Biochemist: The target is a bacterial endonuclease domain-containing protein: MLDRHTLRQRGLITTGHHIPYNPRLKEIARQLRRKMTEAEKKLWYGTLRDFDYTILRQKPLDNFIVDFYCPKAKLVIEVDGDSHDAANAVLYDEERDSILESYGLKVIRFQNEDVMNNFERVRKRILTDLSERIGLRIEA

The starting minibinder is: EEEKKMKKFIKEFKKLKKSGKFSYPNDFFDFIEKFAKRFPNSNGEPFKIAMKKLFKEYYKFKLALRKSQ

Predicted structure:
Amino acid sequence: MLDRHTLRQRGLITTGHHIPYNPRLKEIARQLRRKMTEAEKKLWYGTLRDFDYTILRQKPLDNFIVDFYCPKAKLVIEVDGDSHDAANAVLYDEERDSILESYGLKVIRFQNEDVMNNFERVRKRILTDLSERIGLRIEA
Amino acid sequence: EEEKKMKKFIKEFKKLKKSGKFSYPNDFFDFIEKFAKRFPNSNGEPFKIAMKKLFKEYYKFKLALRKSQ
Repeated sequence: MLDRHTLRQRGLITTGHHIPYNPRLKEIARQLRRKMTEAEKKLWYGTLRDFDYTILRQKPLDNFIVDFYCPKAKLVIEVDGDSHDAANAVLYDEERDSILESYGLKVIRFQNEDVMNNFERVRKRILTDLSERIGLRIEA
Repeated sequence: EEEKKMKKFIKEFKKLKKSGKFSYPNDFFDFIEKFAKRFPNSNGEPFKIAMKKLFKEYYKFKLALRKSQ
């Protein structure tokens, strides 16, 4: 966990054992939760909402907002909507992932097209990662 | 139409950065709060793409500040 000076310097707050976040992101996260993409809806209603442990949508972590986050698994699930920009985002994504990983989180990413067109493969990958990190067996 | 308005808003952010009057990080968070309020009824994909672009521009600016030290 970051010390108090570093938290202030980065504009972050925390409540005990929770990952620090920028409180200015709360309103933006609320708007993102209300404006789910079609791929986000498919993941949420198709598998994540009914998972045995809490999955949070559009969660502020550090200075980022992640699409889905399971605290018990320390797993972040991202759905990228613009396949044309994926290569151009590499430096931002690498820095973002490095920061999130410093909190003990794993980040997995899927393209919208995979979620929409290969959903069962995406679902199985997500449940496998959740199960392995929690020590659960997830049966279909 | 909504996407065109969002693209113009992102160009406004880039112009603000170049003006030399941009105070990191508060001006960025002020700007993204304004952006979110401006498009309350937008569908999710264009809004999410625009937000991702704004965060990318912010991190590019932040990196440039580190190099100037």

Structural biologist: All the structures and binding effects here come from computation, not measurement.

Biochemist: The first mutant changes the binder's serine 42 to tyrosine, in a loop that just grazes the target's Lys35. How well does it bind?

Structural biologist: About as well as before, by prediction, so Ser42 stays. Tyr42 hydrogen-bonds to Lys35 through a backbone atom, and the ring appears to add little.

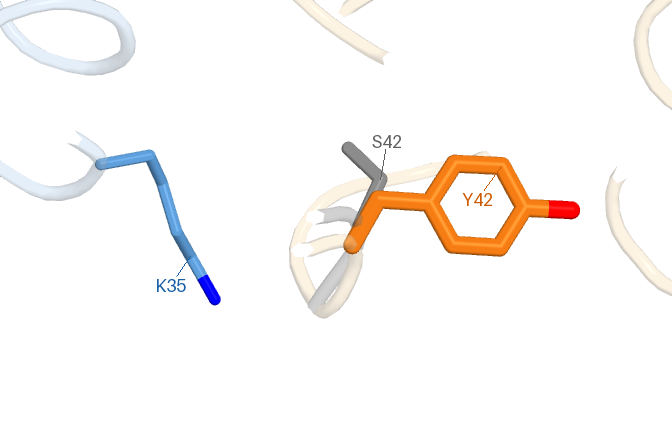
Serine 42 to tyrosine near Lys35, with the old side chain gray, the new one orange and the target's residues blue. Dashes in these pictures mark polar contacts in a single prediction; the discussion ignores those that don't recur across predictions.

Biochemist: Lys56, in the binder's third helix, rests against the target's Ala89 and Tyr92. Does lysine 56 to isoleucine make the binder less sticky?

Structural biologist: No, it is predicted to be stickier and becomes the best design so far. Ile56 keeps both contacts and adds the target's Asn88, while the binder's Lys52 gains a salt bridge to Asp93. A branched hydrocarbon probably suits this partly nonpolar helical surface.

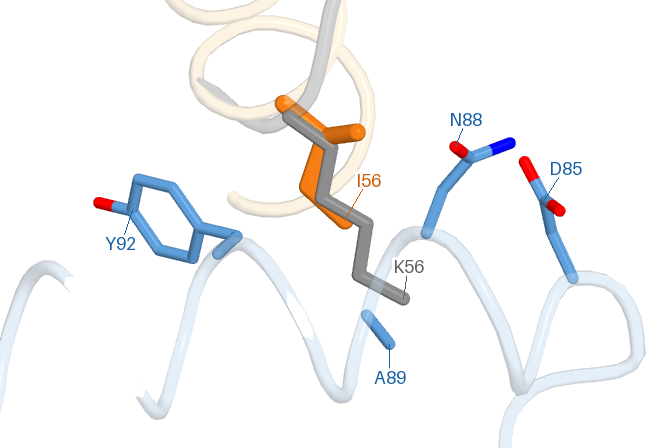
Lysine 56 to isoleucine, with the target's Asp85, Asn88, Ala89 and Tyr92.

Biochemist: One turn along, Lys60 touches the target's Asn88. Does lysine 60 to phenylalanine reinforce the interaction?

Structural biologist: Yes, greatly, in the prediction, and the best design so far now carries both Ile56 and Phe60. The ring contacts Asn88 and reaches the target's Leu91, plausibly extending the hydrophobic patch. The binder's second helix also gains contacts.

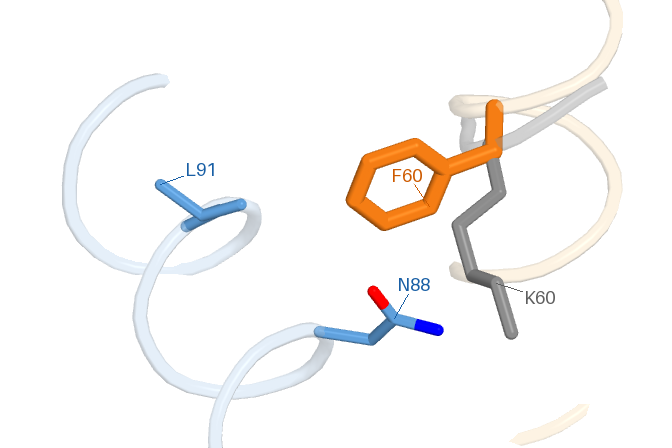
Lysine 60 to phenylalanine, with the target's Asn88 and Leu91.

Biochemist: Gly44, in the third helix, skims the target's Lys35, Met36 and Thr37. With glycine 44 to alanine, does the binder attach better?

Structural biologist: No, it is expected to attach less well, so Gly44 stays. Alanine presses against all three, but the second helix loses contacts with the target's Glu27, Ile28 and Lys35. Even a methyl group may change how the binder sits.

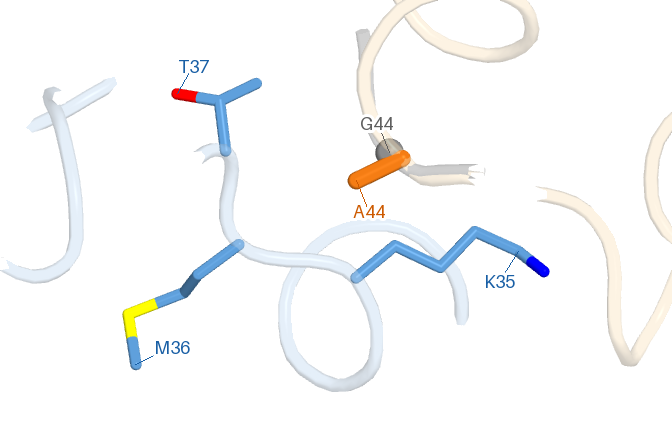
Glycine 44 to alanine, with the target's Lys35, Met36 and Thr37.

Biochemist: The binder's Tyr58, in the same helix, has no consistent contact with the target. Does tyrosine 58 to histidine give a stronger or weaker binder?

Structural biologist: A much weaker one, as modelled, and it is dropped. Histidine makes no consistent contact either, and the binder's Phe29 loses touch with the target's Ile28. That hardly explains so large an effect; perhaps the tyrosine supports the binder's own fold.

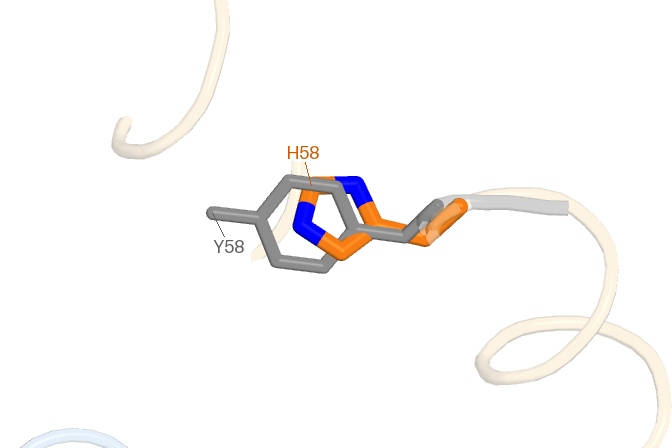
Tyrosine 58 to histidine, with no target residue near enough to draw.

Biochemist: Glu33, in the second helix, forms a salt bridge with the target's Arg24 and lies against Glu27. With glutamate 33 to glutamine, is binding up, down or flat?

Structural biologist: Down, by prediction, so Glu33 stays. Glutamine still touches Glu27 but, being neutral, loses the salt bridge, which is the likely cause. The binder's Lys37 also parts from Glu27.

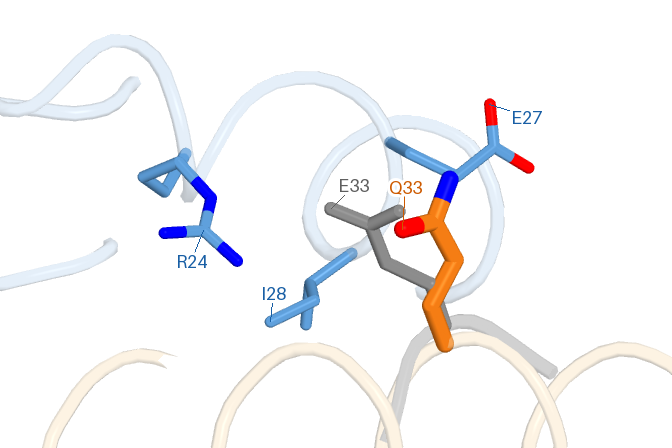
Glutamate 33 to glutamine, with the target's Arg24, Glu27 and Ile28.

Biochemist: Glu45, early in the third helix, sits against the target's Thr37 and hydrogen-bonds to Asn112. How does the binder fare after glutamate 45 to asparagine?

Structural biologist: Its predicted binding is far poorer, and the substitution is discarded. Asn45 still meets Thr37, but the bond to Asn112 disappears and several contacts elsewhere rearrange. The shorter, neutral side chain probably cannot bridge the gap.

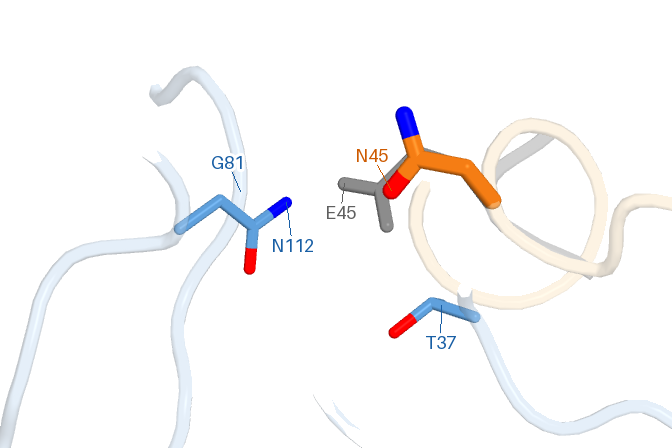
Glutamate 45 to asparagine, with the target's Thr37, Gly81 and Asn112.

Biochemist: At that same position beside Thr37 and Asn112, does glutamate 45 to serine make the binder less sticky?

Structural biologist: Yes, much less in the model, so Glu45 stays. Serine misses Asn112 and only brushes Thr37, while the binder's Phe39 and Asn41 lose contacts with the target's Lys35. Both replacements remove length and charge, so either property could matter.

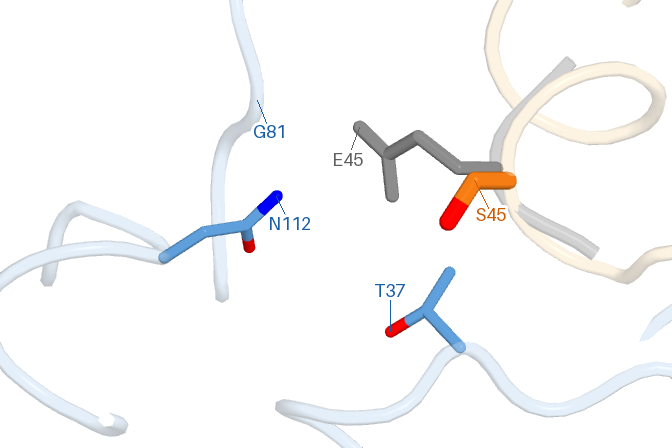
Glutamate 45 to serine, with the target's Thr37, Gly81 and Asn112.

Biochemist: Ile56 lies on the target's Asn88, Ala89 and Tyr92. With Phe60 present, does reverting isoleucine 56 to lysine reinforce the interaction?

Structural biologist: No, it is predicted to undermine it severely, and Ile56 remains. Lysine keeps Tyr92 and forms a salt bridge with the target's Asp85, but gives up Asn88 and Ala89, and the binder's Phe60 leaves Leu91. The charge pair apparently cannot replace that packing.

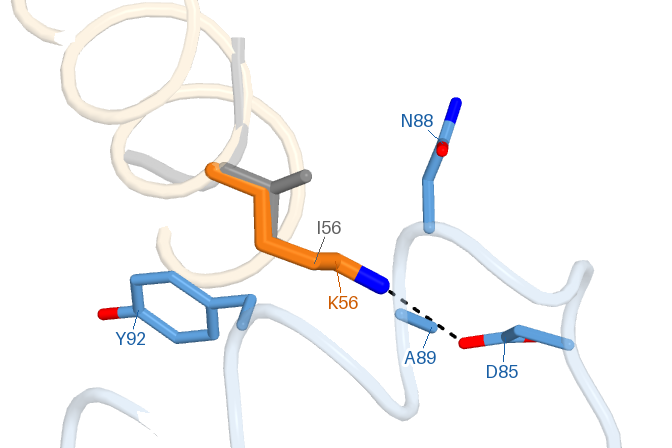
Isoleucine 56 to lysine, with the target's Asp85, Asn88, Ala89 and Tyr92.

Biochemist: Lys37, in the second helix, leans on the target's Glu27. Does the binder attach better after lysine 37 to alanine?

Structural biologist: No, the computed attachment is weaker, so Lys37 is kept. Alanine has no lasting target contact. Lysine's reach, and perhaps its positive charge near the glutamate, seems useful.

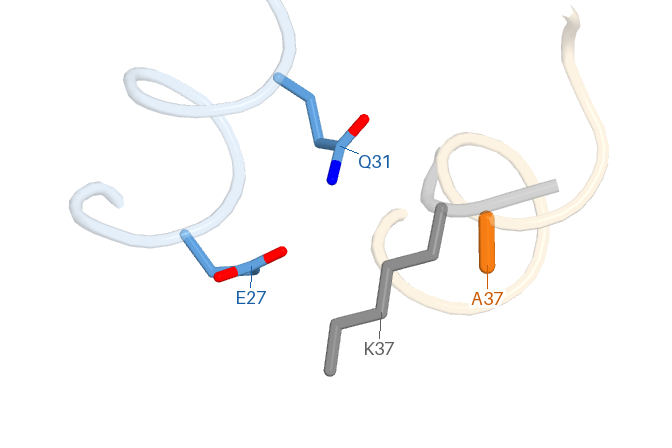
Lysine 37 to alanine, with the target's Glu27 and Gln31.

Biochemist: Lys52, in the third helix, has its salt bridge with the target's Asp93. Is the binder stronger or weaker with lysine 52 to glutamine?

Structural biologist: Neither; predicted binding is comparable, and the best design so far is unchanged. Gln52 loses the bridge and finds no regular partner. That pair seems to contribute little, perhaps because water competes for both charges.

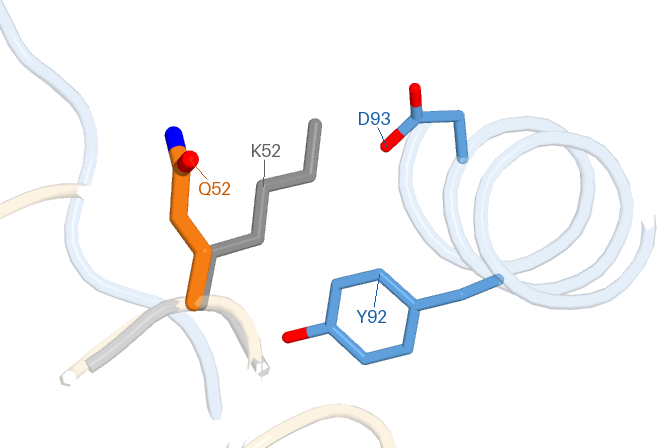
Lysine 52 to glutamine, with the target's Tyr92 and Asp93.

Biochemist: Back to Glu33, which pairs with the target's Arg24 and touches Glu27. Does glutamate 33 to aspartate send binding up, down or nowhere?

Structural biologist: The prediction is flat, so Glu33 stays. Aspartate preserves both contacts, although the binder's Asn26 loses its hydrogen bond to Arg24. Taken with the glutamine mutant, this suggests charge matters more than length here.

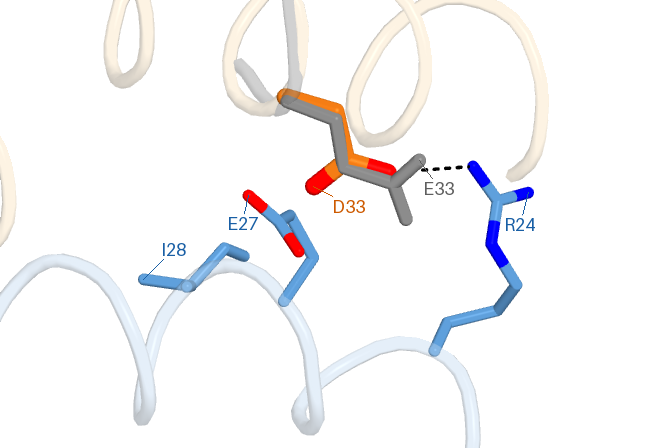
Glutamate 33 to aspartate, with the target's Arg24, Glu27 and Ile28.

Biochemist: Lys48, in the third helix, touches the target's Thr37, forms salt bridges with Glu40 and Asp67, and hydrogen-bonds to the backbone of Val79. How well does lysine 48 to glycine bind?

Structural biologist: Far less well, by computation, so Lys48 is retained. All those contacts vanish, the binder shifts on the target, and its loop loses contacts with Lys35. The lysine probably anchors it in this acidic site, though glycine may also loosen the helix.

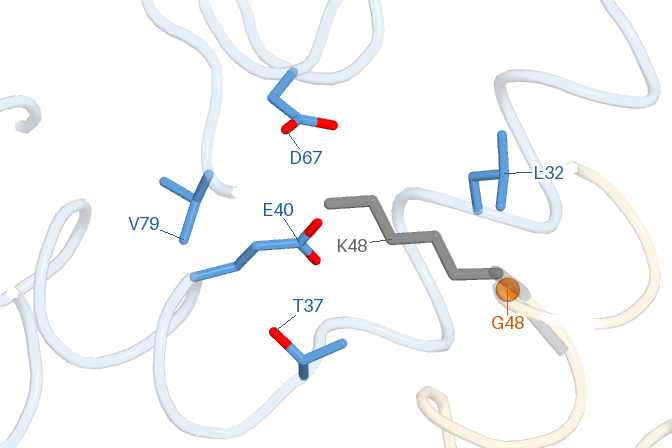
Lysine 48 to glycine, with the target's Leu32, Thr37, Glu40, Asp67 and Val79.

Biochemist: Returning to Ile56, against the target's Asn88, Ala89 and Tyr92, does isoleucine 56 to valine reduce stickiness?

Structural biologist: Yes, it is predicted to, and isoleucine stays. Valine touches the same residues, so the contacts alone give no explanation. With one carbon fewer, it may cover that surface less fully.

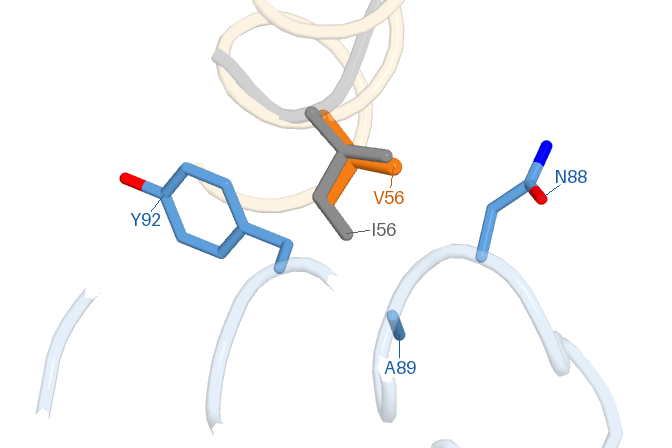
Isoleucine 56 to valine, with the target's Asn88, Ala89 and Tyr92.

Biochemist: Ala36, in the second helix, sits against the target's Gln31 and makes a backbone hydrogen bond with Lys35. Is the interaction reinforced by alanine 36 to phenylalanine?

Structural biologist: No, the modelled interaction is greatly weakened, so Ala36 stays. The ring touches the target's Ile28, Gln31, Leu32 and Lys35, but the binder's Asp30 and Glu33 both lose their salt bridges to Arg24. Its bulk may lever the helix away.

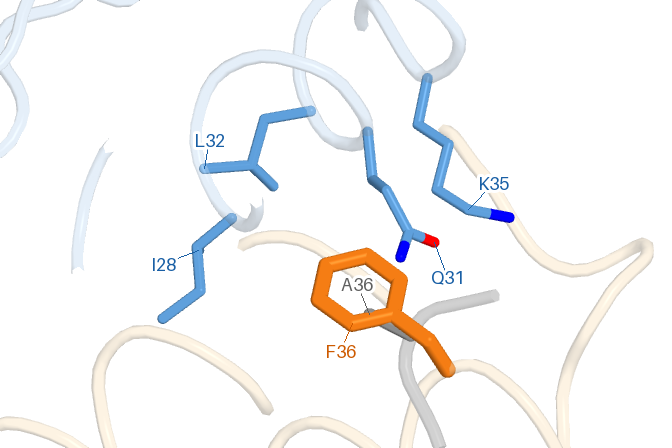
Alanine 36 to phenylalanine, with the target's Ile28, Gln31, Leu32 and Lys35.

Biochemist: Tyr59, in the third helix, rests on the target's Tyr92 and Glu95. Does tyrosine 59 to histidine improve attachment?

Structural biologist: No, expected attachment is poorer, and Tyr59 is kept. Histidine retains both neighbors, but the second helix loses contacts with the target's Glu27 and Lys35. The smaller, more polar ring may seat the binder less firmly.

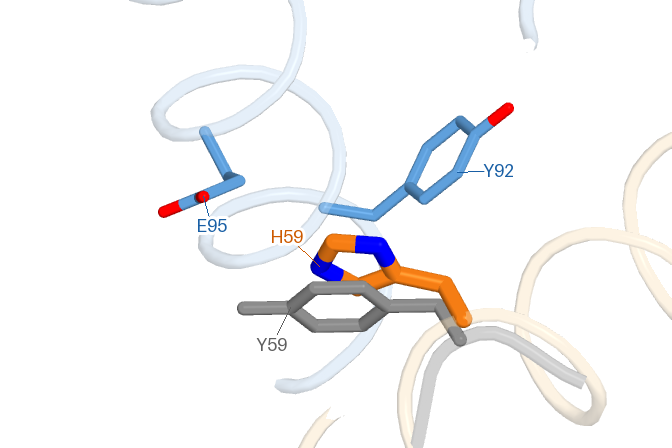
Tyrosine 59 to histidine, with the target's Tyr92 and Glu95.

Biochemist: Which design is best overall?

Structural biologist: The one combining lysine 56 to isoleucine with lysine 60 to phenylalanine, predicted to bind far better than the start: EEEKKMKKFIKEFKKLKKSGKFSYPNDFFDFIEKFAKRFPNSNGEPFKIAMKKLFIEYYFFKLALRKSQ

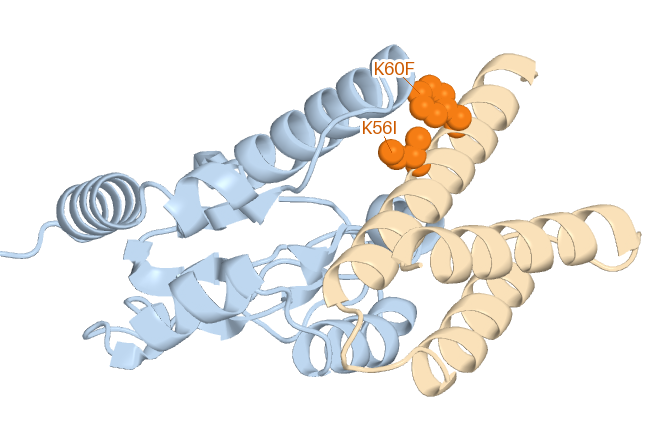
The final complex, with the target pale blue, the binder pale orange and the side chains that differ from the start as orange spheres.

Biochemist: What does this target want from a binder?

Structural biologist: The predictions favor hydrophobic side chains along the target's helix from Asn88 to Glu95: isoleucine at binder position 56, phenylalanine at 60 and tyrosine at 59. They also favor Lys48 facing the target's Glu40 and Asp67, Glu45 reaching Asn112, an acidic residue at 33 for Arg24, and Lys37 beside Glu27. The binder's Phe29, Ile32, Phe47 and Phe55 cover the target's Leu25, Ile28 and Leu32, though no mutant tests them. Positions 42 and 52 each tolerate the substitution tried.

The predictions argue against added bulk at 36 or 44, shortening 37, 45 or 48, neutralizing 33, lysine or valine at 56, and histidine at 58 or 59. A new contact seems to help only when the rest of the interface can stay in place.